Researcher: The target, an RNA-binding S4 domain-containing protein, is MPETKKIKINTEYIKLDQLLKFAGLTMTGGEAKTAVASGSVMVNGAPCLLRGKKIRAGDTVSYNGVVIEVISQ
The starting minibinder is SSDGSEDDVVDEALIDQFEDTADKLVEATKAEVKKKGESREAFLEKLEKLLNPAMEALLKRKKSAKFRKMAEILAKQIIDMAKDDLKEGGDGG

Modelled complex:
Amino acid sequence: MPETKKIKINTEYIKLDQLLKFAGLTMTGGEAKTAVASGSVMVNGAPCLLRGKKIRAGDTVSYNGVVIEVISQ
Amino acid sequence: SSDGSEDDVVDEALIDQFEDTADKLVEATKAEVKKKGESREAFLEKLEKLLNPAMEALLKRKKSAKFRKMAEILAKQIIDMAKDDLKEGGDGG
């Protein structure tokens, strides 16, 4: 059963690797970069290998059975 | 599928290496274009011409369809992000 989290950002965007750390899906930046490089992170339903991808309110990110919905503050 | 193998670990390391190289190429190309006052089209052409050899160098180290596809996707994502950054920065109104 996928776990869903809603993550509020108060900026225009957050980088994908920062989002994974901020949401607690990884503990470090190195772990976040590895997760993205493995092709296991999906952004809006498509694999994203770009760890610096700008994630904005309305975007959906998934990794390791967890779905993140990014929303504005 | 037959994933989760040691090949996946090597793929991850090589993709991470390519992304590190690409980050450096993007920053160096931005600095060069800014110093010389070149157009956004010149920036994109230079960046693409640098990314292709970097990708080919990694493909010589590992020749798998999965790795090639991952590297191609990443290269496209880098170019697409650079294009979007240039368009957003161009709005003077």
Where do they meet?

Modeller: Binder helices 1 and 3 face a target helix carrying T34, A37 and S38, and a loop from P47 to R56 that is hydrophobic at L49 and L50, then largely basic. Every structure and effect on binding here is computed, not measured. Each variant is compared with the template, the best design so far.

Researcher: Does the variant with I15Q, E19R and D20E improve binding?

Modeller: No, a predicted regression. In helix 1, I15 packs on target A37, E19 pairs with target R51, and D20 only grazes R51. The variant finds no reliable pose. Charge repulsion at 19 is plausible, but the edits can't be separated.

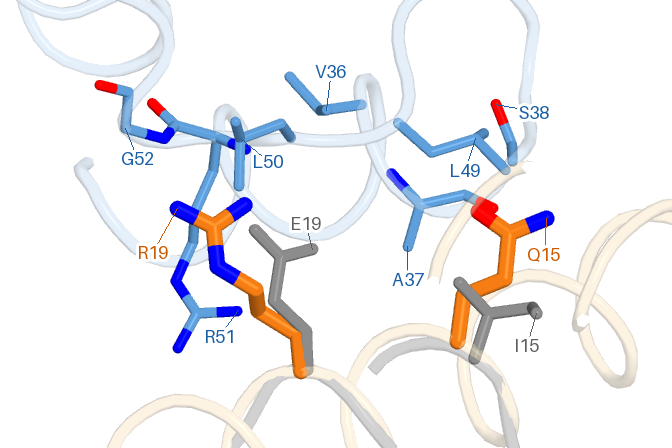
E19R and I15Q overlaid on the template's pose near target A37, L50 and R51, with old side chains gray, new ones orange and target residues blue. These views use one predicted model apiece and draw its polar contacts as dashes; the text counts only contacts that most of the models share.

Researcher: Give me a call on E19K: keep, cut, or indifferent?

Modeller: Cut; predicted binding worsens. Besides its salt bridge, E19 packs against target L50 and R51 and hydrogen-bonds to the R51 backbone. Lysine leaves the pose uncertain, suggesting this spot needs an acidic hydrogen-bond acceptor.

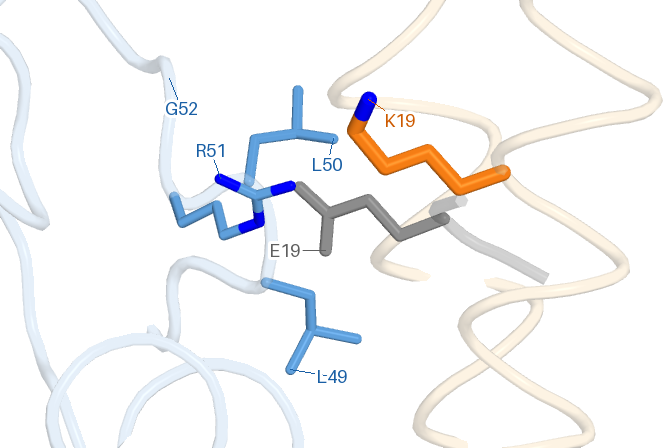
E19K beside target L50 and R51.

Researcher: Does D23V compromise recognition of the target?

Modeller: No, modelled recognition is about the same, so the template stays. Neither side chain at this helix 1 position holds a steady target contact here.

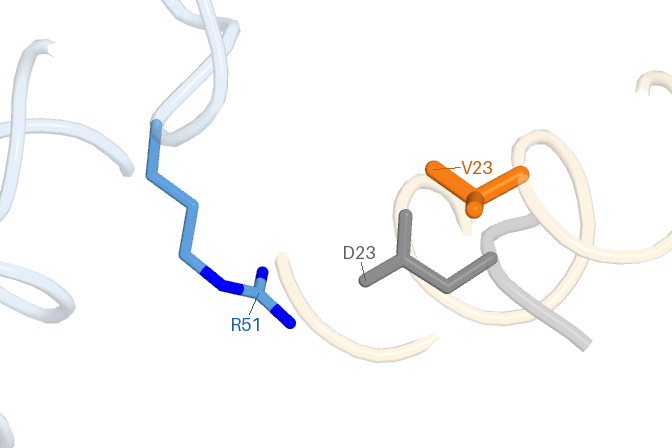
D23V with target R51.

Researcher: Are E19L, I73M and D85Q together an improvement?

Modeller: No, a computed regression, with no dependable pose. In helix 3, I73 rests on target L49 and D85 pairs with target K54. Removing the salt bridges of both E19 and D85 may be the cost, though no edit is isolated.

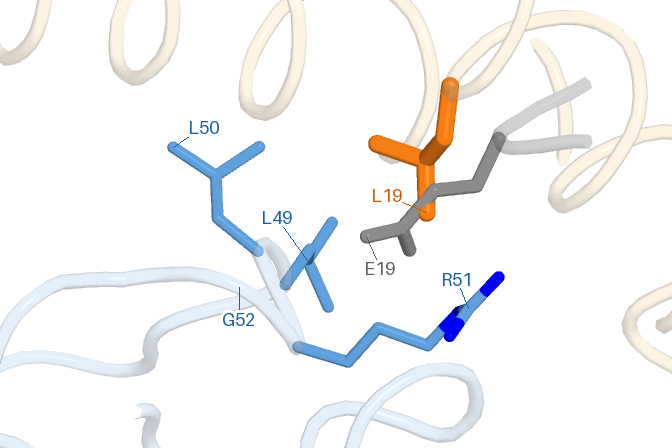
E19L beside target L50 and R51.

Researcher: Keep or cut L74K?

Modeller: Cut; binding is predicted to weaken. L74, in helix 3, nestles against target L49 and L50. Lysine gives no convincing pose, probably because a charge suits that greasy patch poorly.

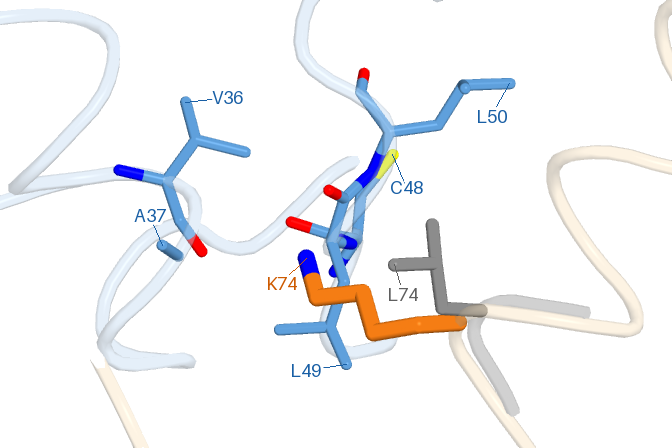
L74K overlaid on the template's pose near target L49 and L50.

Researcher: Does L74F compromise recognition?

Modeller: Yes, in the predictions it does, and the pose is again uncertain. Phenylalanine is hydrophobic but bulkier and flat, so packing on those two target leucines seems to require leucine's shape as well as its greasiness.

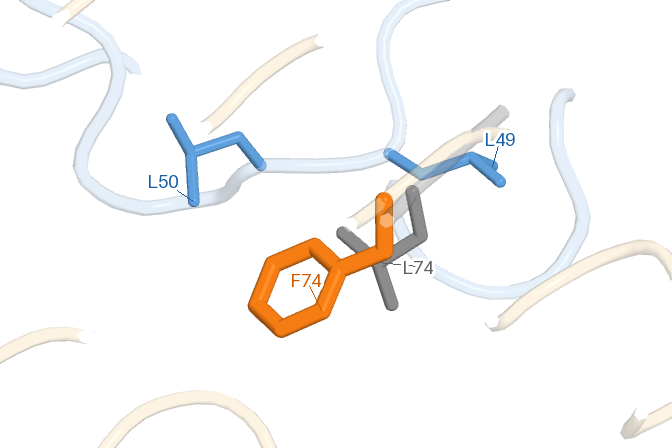
L74F beside target L49 and L50.

Researcher: Does E12V improve binding?

Modeller: No, a predicted regression. Binder E12, in helix 1, only brushes target T34, A37 and S38, yet valine yields no reliable pose. Such light contacts don't explain the loss.

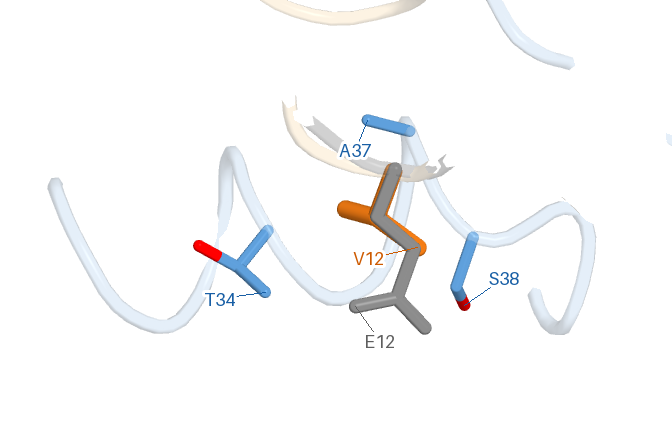
E12V overlaid on the template's pose near target T34, A37 and S38.

Researcher: What's your call on D11V?

Modeller: Keep; predicted binding improves, and this becomes the template. Neither aspartate nor valine at this helix 1 position touches the target steadily, so the contacts offer no reason.

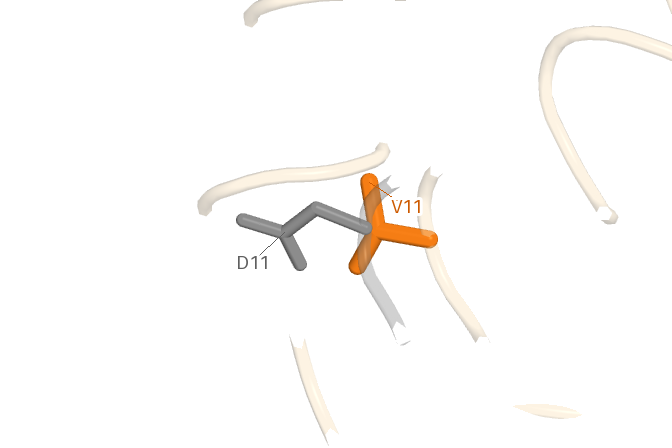
D11V, with no target residue close enough to draw.

Researcher: Does M81Q compromise recognition?

Modeller: No, modelled recognition improves, and the edit carries forward. In helix 3, M81 packs on target L50. Glutamine retains that, reaches target K54, and hydrogen-bonds to the backbone of G52 and K54, although binder E12 loses its packing on A37. The amide probably satisfies exposed loop backbone that methionine cannot.

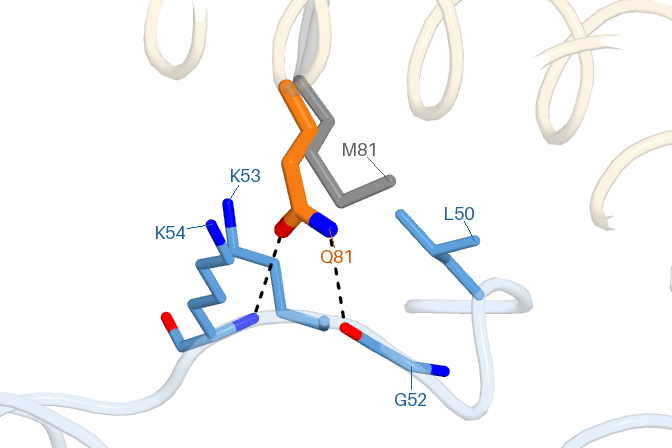
M81Q with target L50, G52, K53 and K54.

Researcher: Is D16E an improvement?

Modeller: Yes, a predicted improvement, and it joins the template. D16, in helix 1, pairs with target R51 in the starting design but by now only skims K33, A37 and R51. The longer glutamate hydrogen-bonds to target T34 and packs on A37, while binder Q81 gains packing on K53. A better fit against the target helix may contribute.

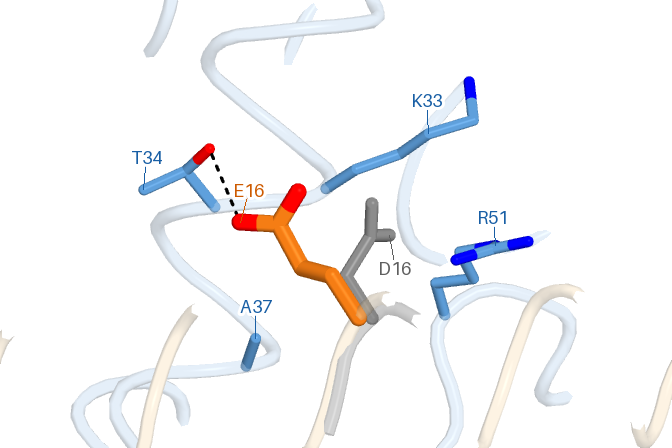
D16E with target K33, T34, A37 and R51.

Researcher: Keep, cut, or indifferent on D20Y?

Modeller: Cut; computed binding worsens sharply. In this template, binder D20 and D23 both form salt bridges with target R51. Tyrosine makes no lasting contact, and the D23 bridge goes too. These helix 1 acids seem to hold the arginine jointly.

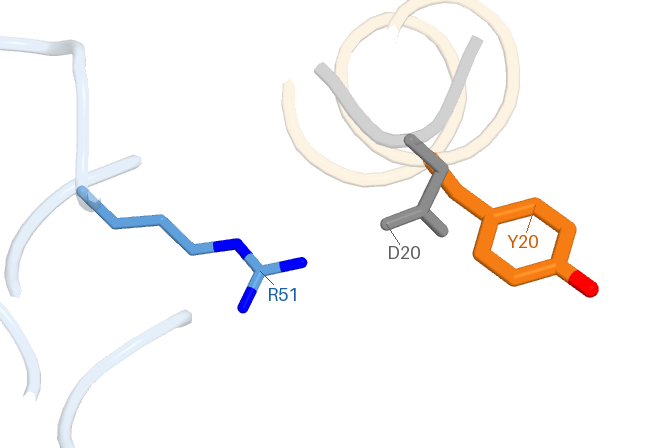
D20Y with target R51.

Researcher: Does E88Q compromise recognition?

Modeller: No, predicted recognition is essentially unaffected, and the template stays. E88, in helix 3, pairs with target R56 but also lies near the target's own E12. Glutamine hardly touches either, so losing an attraction and a repulsion may cancel out.

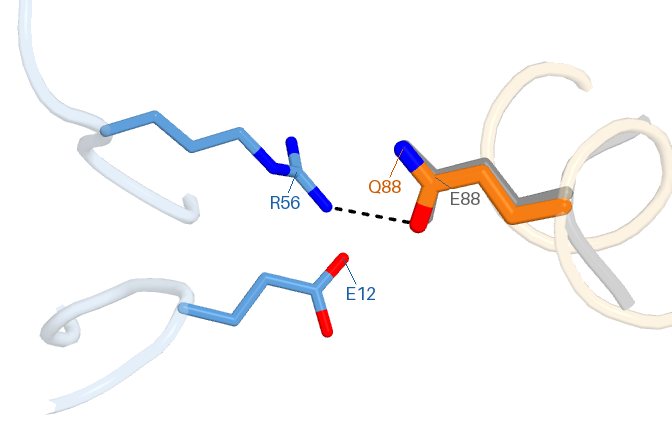
E88Q with target E12 and R56.

Researcher: Does E16T improve binding?

Modeller: No; modelled binding is neither better nor worse, so E16 remains. Threonine gives up the hydrogen bond to target T34 and just grazes A37 and R51, while binder E88 loses its contacts with target E12 and R56. That hydrogen bond therefore looks dispensable, and an incomplete explanation for the D16E gain.

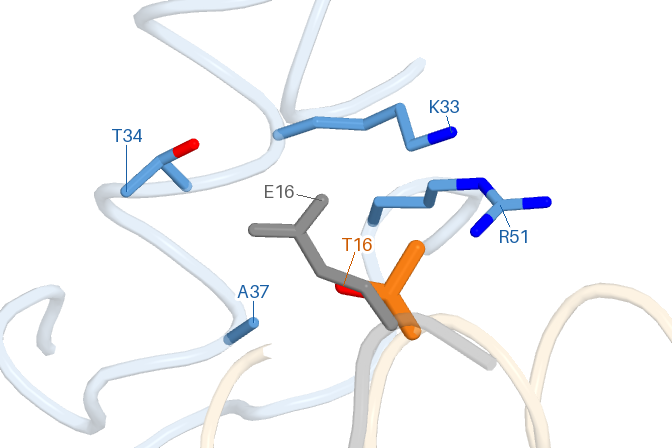
E16T with target K33, T34, A37 and R51.

Researcher: Give me a call on V33A, E88R and D91A together.

Modeller: Keep; predicted binding improves, and all three enter the template. Binder positions 33, in helix 1, and 91, in a loop, have no steady target contact before or after. R88 sheds the repulsion from target E12 but trades the R56 salt bridge for packing against that like-charged arginine. The contacts don't clearly explain the gain, and no single edit can take credit.

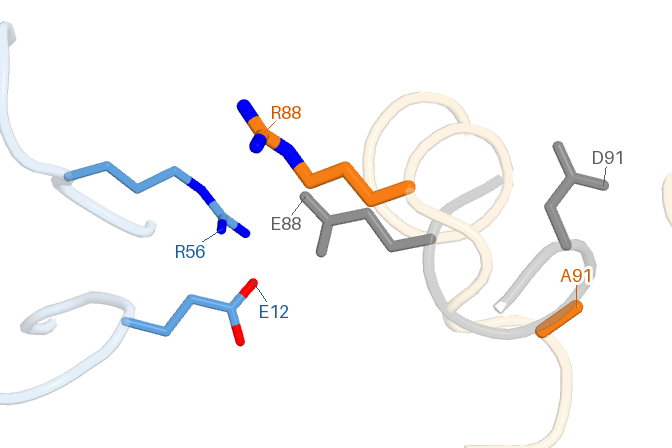
E88R and D91A with target E12 and R56.

Researcher: Do I15Q, A42T and K63P compromise recognition?

Modeller: Yes, severely, in the predictions. Glutamine at 15 scarcely reaches target A37, where isoleucine packs. Binder E12 slips off S38 and E16 off T34 and A37, though D85 gains a salt bridge with R56. Positions 42, in helix 2, and 63, in a loop, make no steady target contact either way. Losing a hydrophobic anchor could loosen helix 1, but the other edits could also disturb the fold.

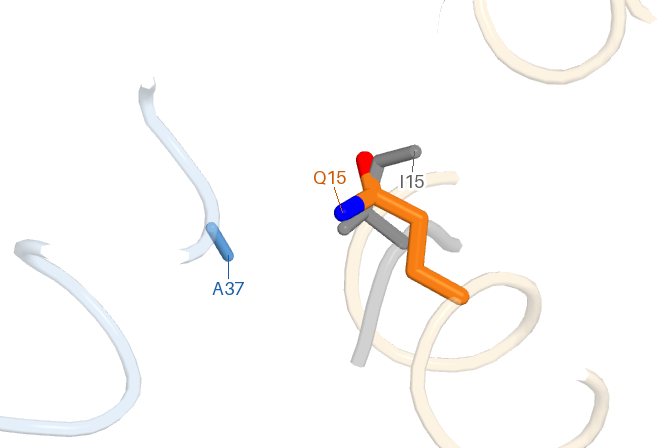
I15Q beside target A37.

Researcher: Is Q81K an improvement?

Modeller: No, a predicted regression. Lysine still packs on target L50 and K54, but loses the K53 contact and the backbone hydrogen bonds, and brings positive charge near K54. Binder K30 no longer sits near that like charge, which apparently doesn't compensate. As with methionine, packing without those hydrogen bonds seems to do less.

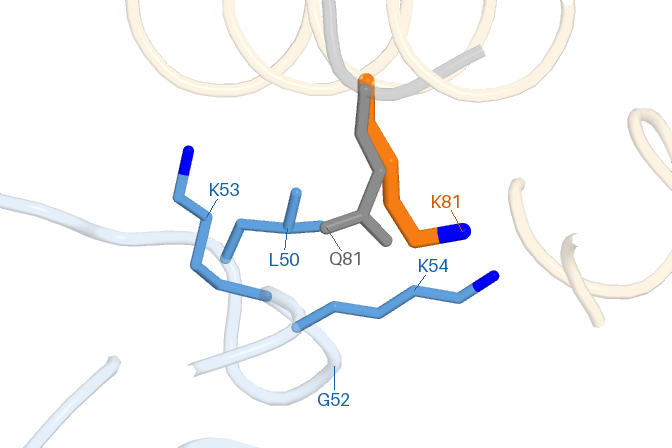
Q81K with target L50, G52, K53 and K54.

Researcher: Which design is best overall?

Modeller: The template carrying D11V, D16E, V33A, M81Q, E88R and D91A. Its modelled interface is confident, and its predicted binding is far better than the start's.
Its sequence is SSDGSEDDVVVEALIEQFEDTADKLVEATKAEAKKKGESREAFLEKLEKLLNPAMEALLKRKKSAKFRKMAEILAKQIIDQAKDDLKRGGAGG

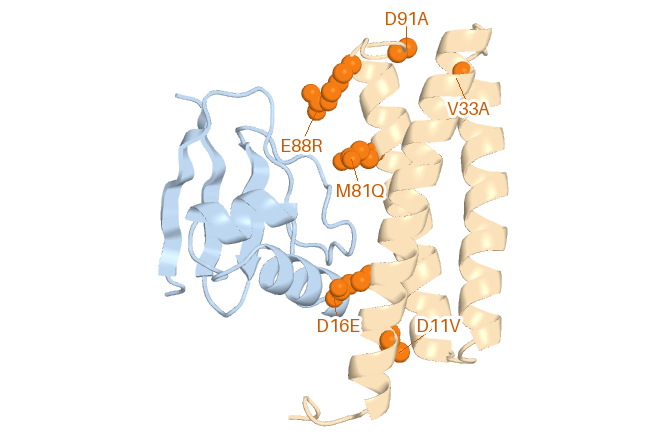
The final complex, target pale blue and binder pale orange, with side chains that differ from the start as orange spheres.

Researcher: What does this target want from a binder?

Modeller: The predictions favor a hydrophobic patch over target L49 and L50, made by binder M70, I73 and L74, with leucine preferred at 74. They favor glutamine at 81 to hydrogen-bond with the loop's backbone, as Q77 also does, though 77 is untested. Around target R51 they favor acids, especially E19 and D20, with D23 alongside. I15 on target A37 and D85 opposite target K54 look worth retaining, but that evidence comes only from combined edits. Position 16 takes glutamate or threonine, and 88 tolerates varied polar side chains.

They disfavor positive charge at 19 or 81, lysine or phenylalanine at 74, tyrosine in place of the acid at 20, and valine at 12, however light that position's contacts appear.